Q: The target is UPF0250 protein CMK36_01715 from Cellvibrionales: MLNEPPKITFPCDYPIKIIGANHPDFKLQVTTVLQQHVSDFDQGLASTRISARGTWIALTVTIIATGKSQLDAIFRDLKACVHVRLVI

The starting nanobody is: EVQLVESGGRLVRTGGSLRLSCAASGFTGSDYHMGWFRQAPGKEREVVAAISRDGYATWHADFVKGRFTISRDNAKNTVYLQMNSLKPEDTAVYYCAAFGESSFFEEINYWGQGTQVTVSS

Co-folded model of the target and the binder:
Amino acid sequence: MLNEPPKITFPCDYPIKIIGANHPDFKLQVTTVLQQHVSDFDQGLASTRISARGTWIALTVTIIATGKSQLDAIFRDLKACVHVRLVI
Amino acid sequence: EVQLVESGGRLVRTGGSLRLSCAASGFTGSDYHMGWFRQAPGKEREVVAAISRDGYATWHADFVKGRFTISRDNAKNTVYLQMNSLKPEDTAVYYCAAFGESSFFEEINYWGQGTQVTVSS
């Protein structure tokens, strides 16, 4: 343990960046997870971009995070998605 | 001016451990996500691990999962990569990078110079 985890005051706006394989199922997998954990999740607030070479897709969204256990569950479930490579 | 300086790369034996450091200057470290990338000769640069601006979220590539751990100390503007159970295939130049919300790997503008890690049999 080289440093303490940062302290987060909840509730807060929390930006999440999800990068994965450019696959037609990527967005559905990611948004399904977010809908399960985020009240009033609005898919219209999520933006997607495809990398210049077309290999990667990113979804970027800011959610209202309500607690550490919610964020932990979101990140756990996103990391389990087959097309997701990076969640931060 | 933004600068990233990697250190800690060296020759180690298979099964050994290393800790890489990346010192950032010219900005507040908490303004950027940080990552470690590597490039072996003849291969494309690949992401090894990434950490969110606040250090809460971490991600590790499957090929290093359980062996490498990214961390950061925003008070020191420093990002670390603890590398355990090293294998010869981990031999590469390791790069630190800083990136924002909309960056892809091709779009990253802030890279260190790299530090060589060599793992011998």

A: Every structure and binding outcome here is predicted rather than measured.

Q: How would you classify the effect on binding of swapping the binder's Phe104 to Thr?

A: Predicted binding increases, making this the current lead. In CDR3, threonine keeps the ring's contacts with target Arg49, Ser51, Trp56 and Ala58, giving up Ile50 and Ile57. Binder Gly100 and Glu106 gain hydrogen bonds to target Lys17 and Ser51 respectively, so the smaller residue may let the loop settle.

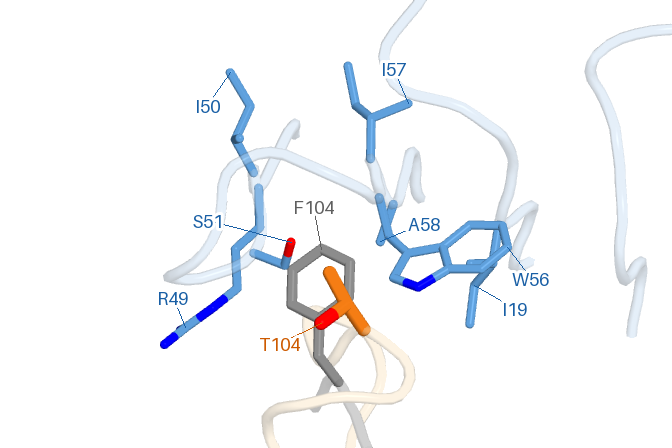
Phe104 to Thr, with the old side chain gray, the new one orange and target residues, including Arg49, Ser51 and Trp56, blue. Dashes in these pictures mark polar contacts in a single prediction; the text goes by what most predictions agree on, which may be fewer bonds.

Q: Does the Gly100 to Gln variant outperform the current lead?

A: No, it is predicted to be on par, so glycine stays. Either residue hydrogen-bonds to target Lys17 through the CDR3 backbone, and the added side chain finds no partner.

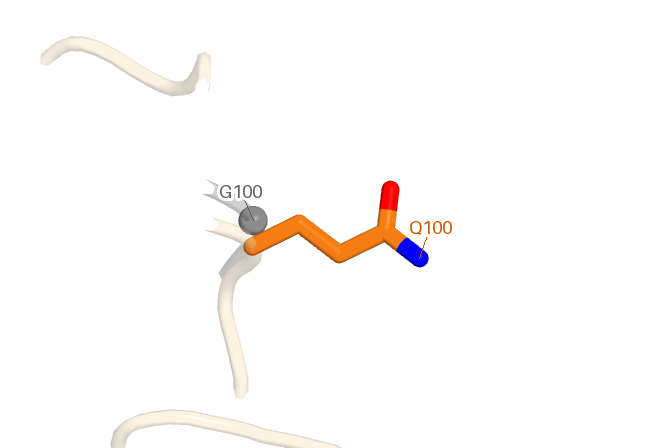
Gly100 to Gln, with no target residue near enough to be drawn.

Q: What does Phe105 to Tyr do to binding?

A: Predicted binding becomes far weaker. This CDR3 phenylalanine rests against target Ile19, Trp56, Arg85 and Leu86. The variant cannot be placed reliably, but a hydroxyl may be costly to bury in that largely nonpolar patch.

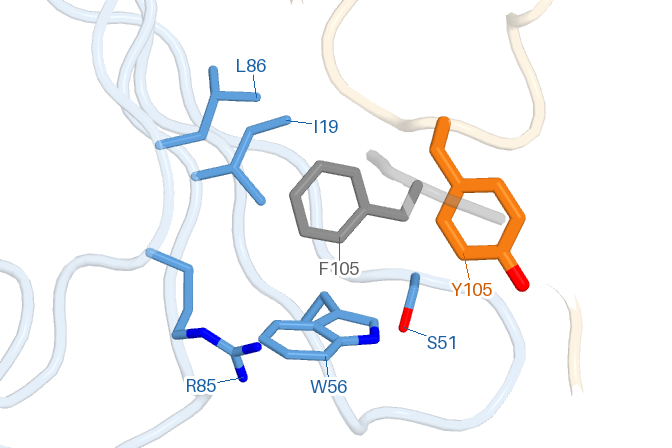
Phe105 to Tyr, overlaid on the earlier pose beside target Ile19, Trp56, Arg85 and Leu86.

Q: How do you rate Ala50 to Trp together with Phe105 to Val?

A: Predicted binding decreases sharply, with no dependable pose. In the current lead, Ala50 of CDR2 touches target Leu86 and Ile88. Tryptophan might crowd them while valine underfills the neighboring patch, but this pair cannot separate the effects.

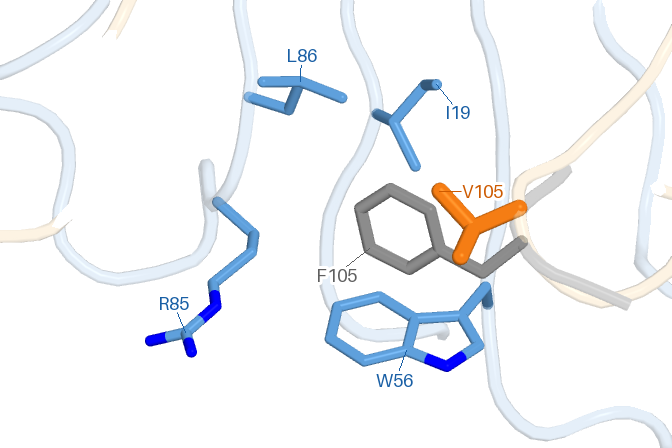
The Phe105 to Val swap of this pair, with target Ile19, Trp56, Arg85 and Leu86.

Q: Is Ser102 to Glu an improvement?

A: Yes, it is predicted to bind better and becomes the current lead. The CDR3 serine only grazes target Lys17, Arg49, Ala58 and Thr60. Glutamate hydrogen-bonds to target Ser47, suggesting that extra reach is useful here.

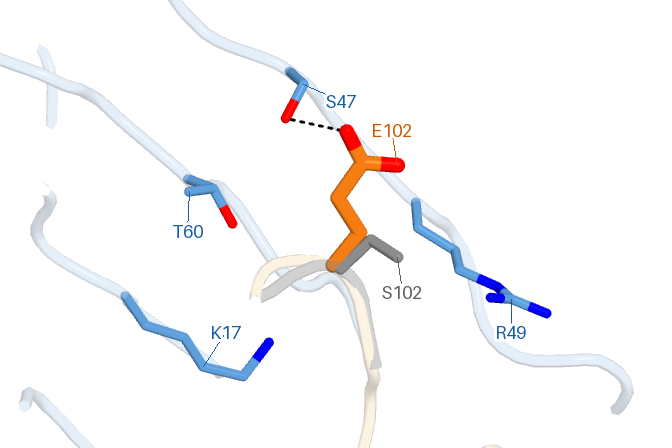
Ser102 to Glu, near target Lys17, Ser47, Arg49 and Thr60.

Q: What follows from Glu101 to Ser?

A: Modelled binding becomes weaker. The CDR3 backbone still bonds to target Lys17, but both the backbone bond and the packing with target Thr60 disappear. Serine is probably too short to lie against that strand residue.

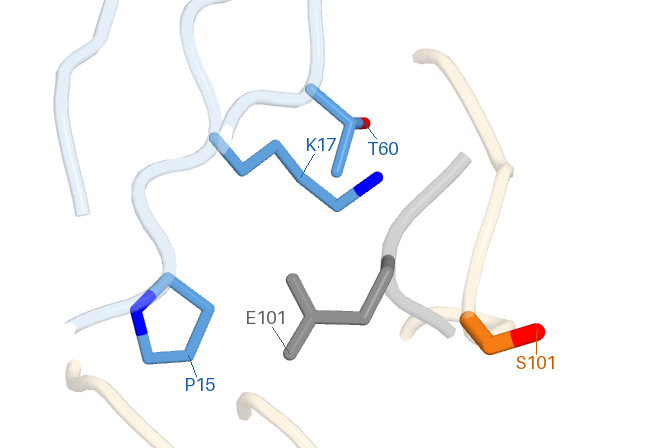
Glu101 to Ser, beside target Pro15, Lys17 and Thr60.

Q: Does Ala57 to Ile raise binding, lower it or leave it unchanged?

A: It lowers predicted binding. This CDR2 residue keeps touching target Phe75 and Ile88 and adds Tyr14, while binder Thr104 loses target Ala58. The extra bulk may shift how the nanobody sits, though the contacts give no clear cause.

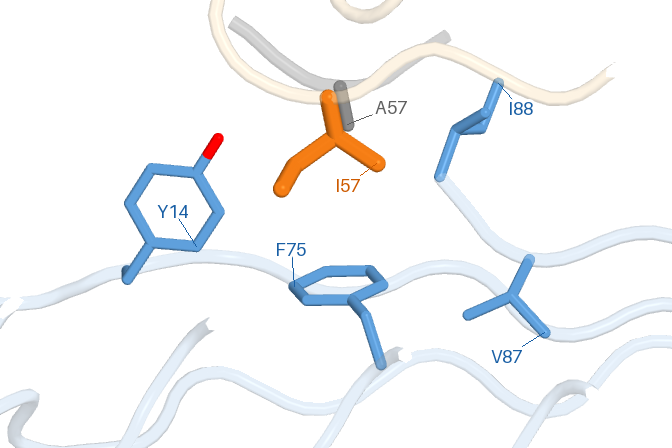
Ala57 to Ile, among target Tyr14, Phe75, Val87 and Ile88.

Q: Does Ser103 to Phe beat the current lead?

A: No, it underperforms in the prediction. It keeps its backbone bond to target Lys17 and adds packing there and on Ile19. However, binder Gly100 and Glu101 lose backbone bonds to target Lys17 and Thr60 respectively, and binder Phe99 loses its Lys17 contact. The ring may pry this stretch of CDR3 away.

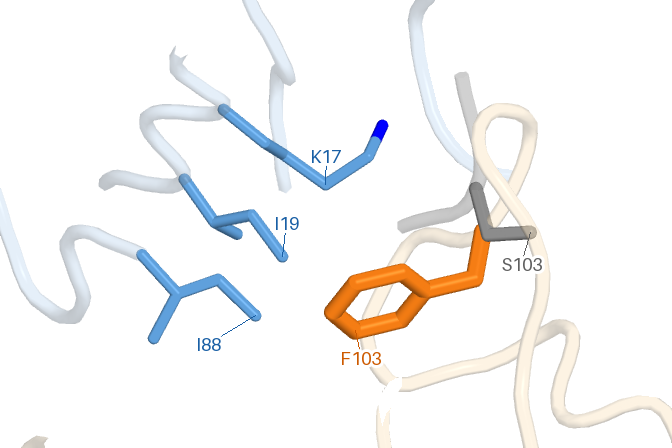
Ser103 to Phe, next to target Lys17, Ile19 and Ile88.

Q: What is the consequence of Thr104 to Asp?

A: Binding is expected to weaken. Aspartate forms a salt bridge with target Arg49 and keeps Ser51, but loses Trp56 and Ala58. Hydrogen bonds from binder Gly100 to target Lys17 and binder Glu102 to target Ser47 also go. Charge pairing apparently cannot make up for the altered loop fit.

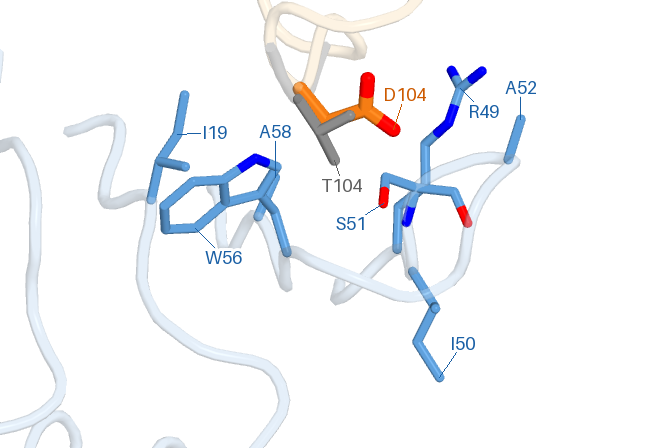
Thr104 to Asp, with target Arg49, Ser51, Trp56 and Ala58.

Q: Which way does Glu101 to His move binding?

A: Predicted binding decreases. Histidine spreads over target Pro15, Ile16, Lys17 and Thr60, but lacks the backbone bond to Thr60, as serine does. Binder Glu102 also loses target Ser47, and binder Thr104 loses target Trp56 and Ala58. Glutamate may hold the loop in better alignment.

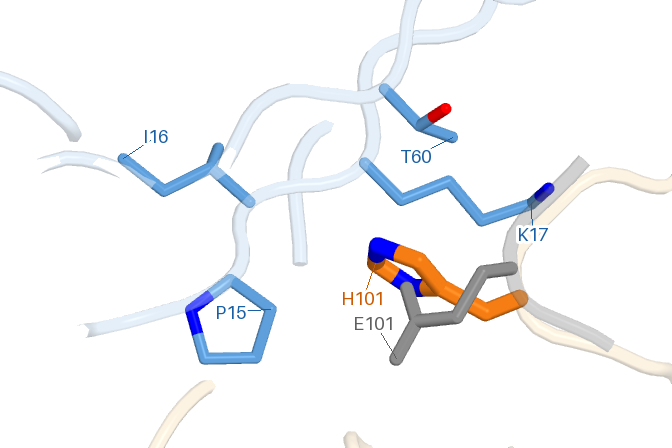
Glu101 to His, beside target Pro15, Ile16, Lys17 and Thr60.

Q: Does Asp54 to Asn with Tyr56 to Phe outperform the current lead?

A: No, computed binding is about level, so neither CDR2 swap is kept. Position 54 only brushes the target either way. Without its hydroxyl, residue 56 loses the hydrogen bond to target Asp72. Its ring keeps target Ile8 and Leu71 and trades Pro6 for Tyr14 and Lys68, which may compensate.

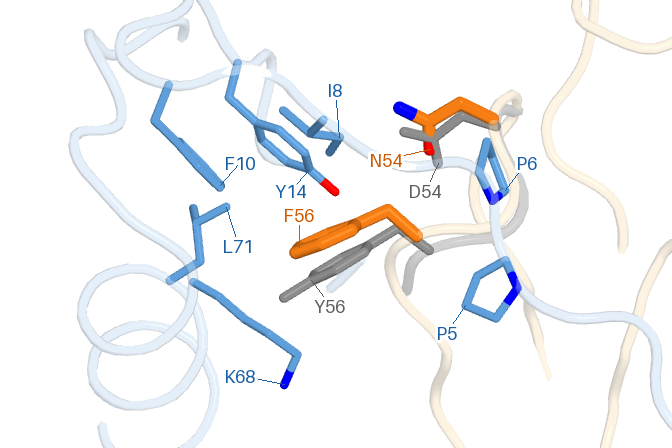
Asp54 to Asn and Tyr56 to Phe, near target Pro6, Ile8, Tyr14, Lys68 and Leu71.

Q: What does Phe105 to Val do on its own?

A: Predicted binding becomes weaker. Valine retains target Trp56 but loses Ile19, Arg85 and Leu86. Being nonpolar seems insufficient without the length to span this patch.

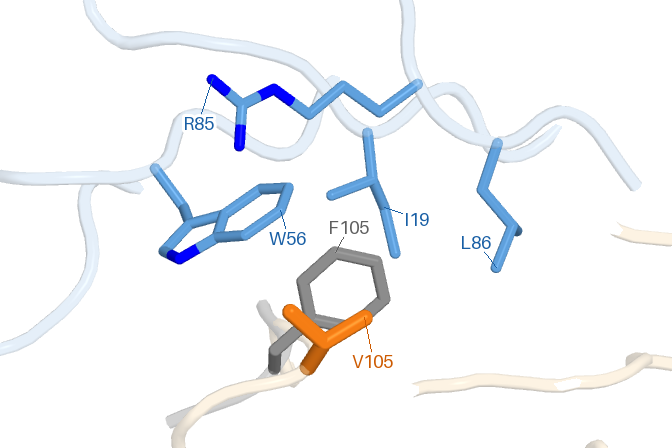
Phe105 to Val alone, with target Ile19, Trp56, Arg85 and Leu86.

Q: How would you classify Glu107 to Thr?

A: As a large decrease in predicted binding. This CDR3 glutamate lies along target Arg49 and Ser51 and hydrogen-bonds to the backbone of Ala52. Short, neutral threonine may be unable to replace it, though there is no trustworthy pose to check.

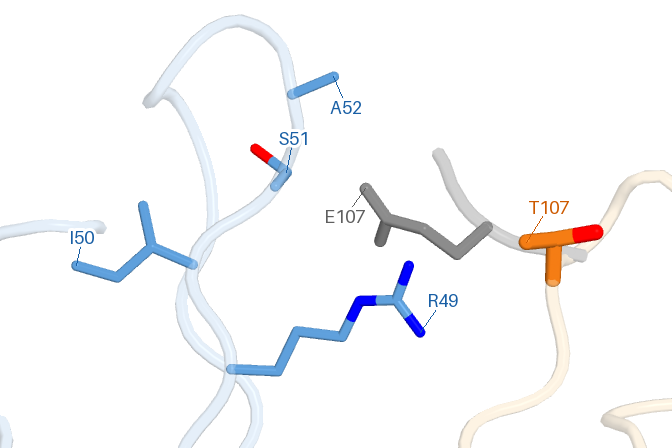
Glu107 to Thr, overlaid on the earlier pose near target Arg49, Ser51 and Ala52.

Q: Is Gly100 to Asp with Glu102 to Leu better than the current lead?

A: Yes, it is predicted to bind better, and both swaps carry forward. Asp100 keeps the backbone bond to target Lys17, while Leu102 gives up the bond to target Ser47 and makes only glancing contacts. The contacts do not explain the gain, and neither swap can take sole credit.

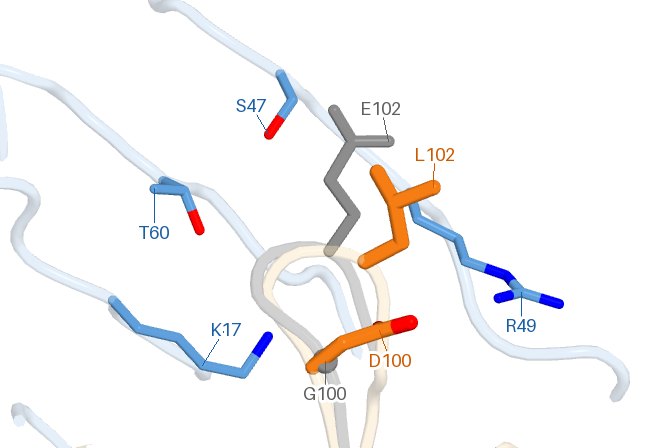
Gly100 to Asp and Glu102 to Leu, with target Lys17, Ser47, Arg49 and Thr60.

Q: What happens with Leu102 to Asp?

A: Modelled binding weakens. Aspartate gains a backbone bond to target Arg49, but binder Thr104 loses target Trp56. Since glutamate also outdoes serine here, length may matter more than negative charge.

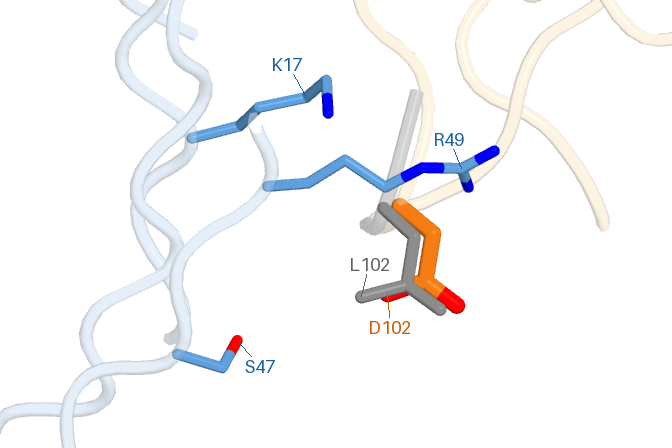
Leu102 to Asp, beside target Lys17, Ser47 and Arg49.

Q: How do you rate Glu106 to Asp with Glu107 to Asn?

A: Predicted binding decreases. Glu106 in CDR3 forms a salt bridge with target Arg53, bonds to the backbones of Ala52 and Arg53, and touches Trp56. Aspartate retains only a hydrogen bond to target Ser51, while Asn107 scarcely reaches target Arg49. Both replacements seem too short for this target loop, though their separate costs are unknown.

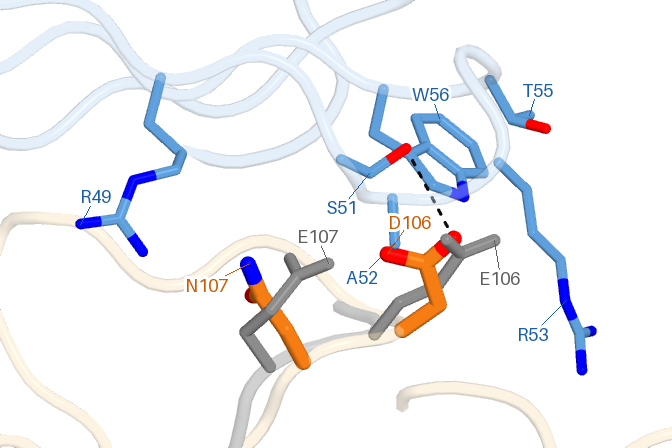
Glu106 to Asp and Glu107 to Asn, near target Arg49, Ser51, Ala52 and Arg53.

Q: Does Glu106 to Thr with Glu107 to Trp surpass the current lead?

A: No, it is predicted to fall far behind, and its placement is uncertain. The pair removes both carboxylates that engage target Ser51 to Arg53. Lost hydrogen bonds, lost charge and tryptophan's bulk could all contribute.

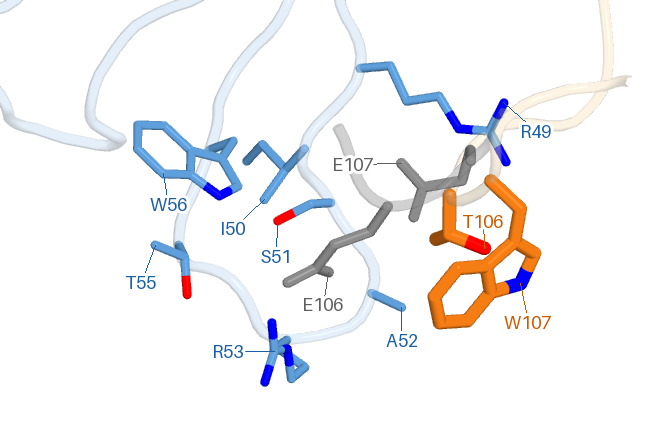
Glu106 to Thr and Glu107 to Trp, overlaid on the earlier pose by target Arg49, Ser51, Arg53 and Trp56.

Q: What comes of swapping the binder's Arg53 to Phe and Phe105 to Leu?

A: Predicted binding becomes stronger, and this variant is now the current lead. Where the CDR2 arginine has no lasting contact, phenylalanine rests on target Tyr14 and Pro15, and binder Asp54 gains a hydrogen bond to that tyrosine. Leu105 loses target Arg85 but still spans Ile19, Trp56 and Leu86. The new packing plausibly helps, but neither swap is tested alone.

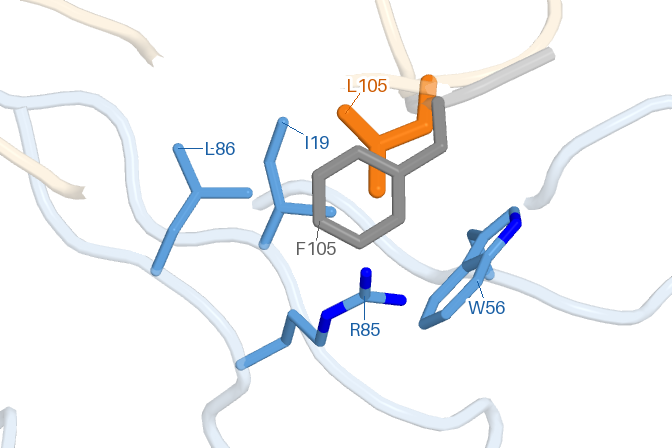
The Phe105 to Leu swap of this pair, with target Ile19, Trp56, Arg85 and Leu86.

Q: Does Glu106 to Tyr increase binding, decrease it or leave it unchanged?

A: It greatly decreases predicted binding, leaving no reliable pose. A bulky, neutral ring cannot reproduce the salt bridge with target Arg53 and probably disrupts the hydrogen bonds around target Ser51.

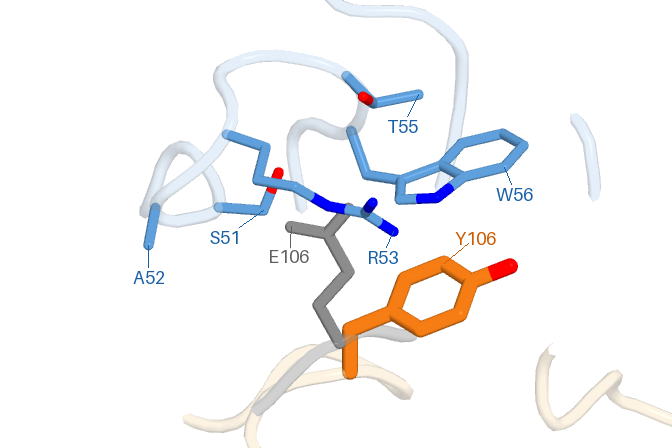
Glu106 to Tyr, overlaid on the earlier pose beside target Ser51, Arg53 and Trp56.

Q: Which variant is best overall?

A: The one carrying Arg53 to Phe, Gly100 to Asp, Ser102 to Leu, Phe104 to Thr and Phe105 to Leu. It is predicted to bind far better than the start, with a confidently modelled interface.

Its sequence is: EVQLVESGGRLVRTGGSLRLSCAASGFTGSDYHMGWFRQAPGKEREVVAAISFDGYATWHADFVKGRFTISRDNAKNTVYLQMNSLKPEDTAVYYCAAFDELSTLEEINYWGQGTQVTVSS

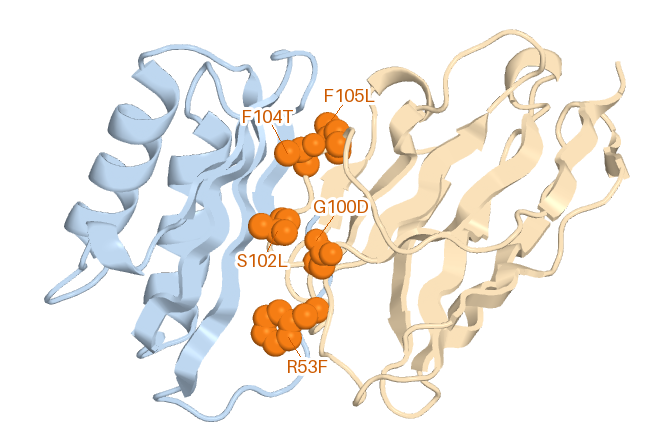
The final complex, with the target pale blue, the binder pale orange and side chains that differ from the start as orange spheres.

Q: What does this target want from a binder?

A: The predictions favor a CDR3 whose backbone bonds to target Lys17 through positions 100, 101 and 103, with glutamate at 101 also engaging target Thr60. They prefer a longer side chain at 102, small serine at 103 and compact, neutral threonine at 104. Position 105 suits leucine or phenylalanine, spanning target Ile19, Trp56 and Leu86. Glutamates at 106 and 107 supply reach and charge around target Arg49 to Arg53.

In CDR2, the favored design sets Phe53 against target Tyr14 and Pro15, an aromatic ring at 56 against target Leu71, and small alanines at 50 and 57 against target Ile88 and Phe75. Binder His33, Glu44, Trp59 and Phe99 also make contacts, though no variant tests them.

The predictions disfavor replacing the glutamates at 101, 106 and 107, adding bulk at 57 or 103, aspartate at 102 or 104, and tyrosine or valine at 105. An added local contact often fails to help when neighboring residues lose theirs.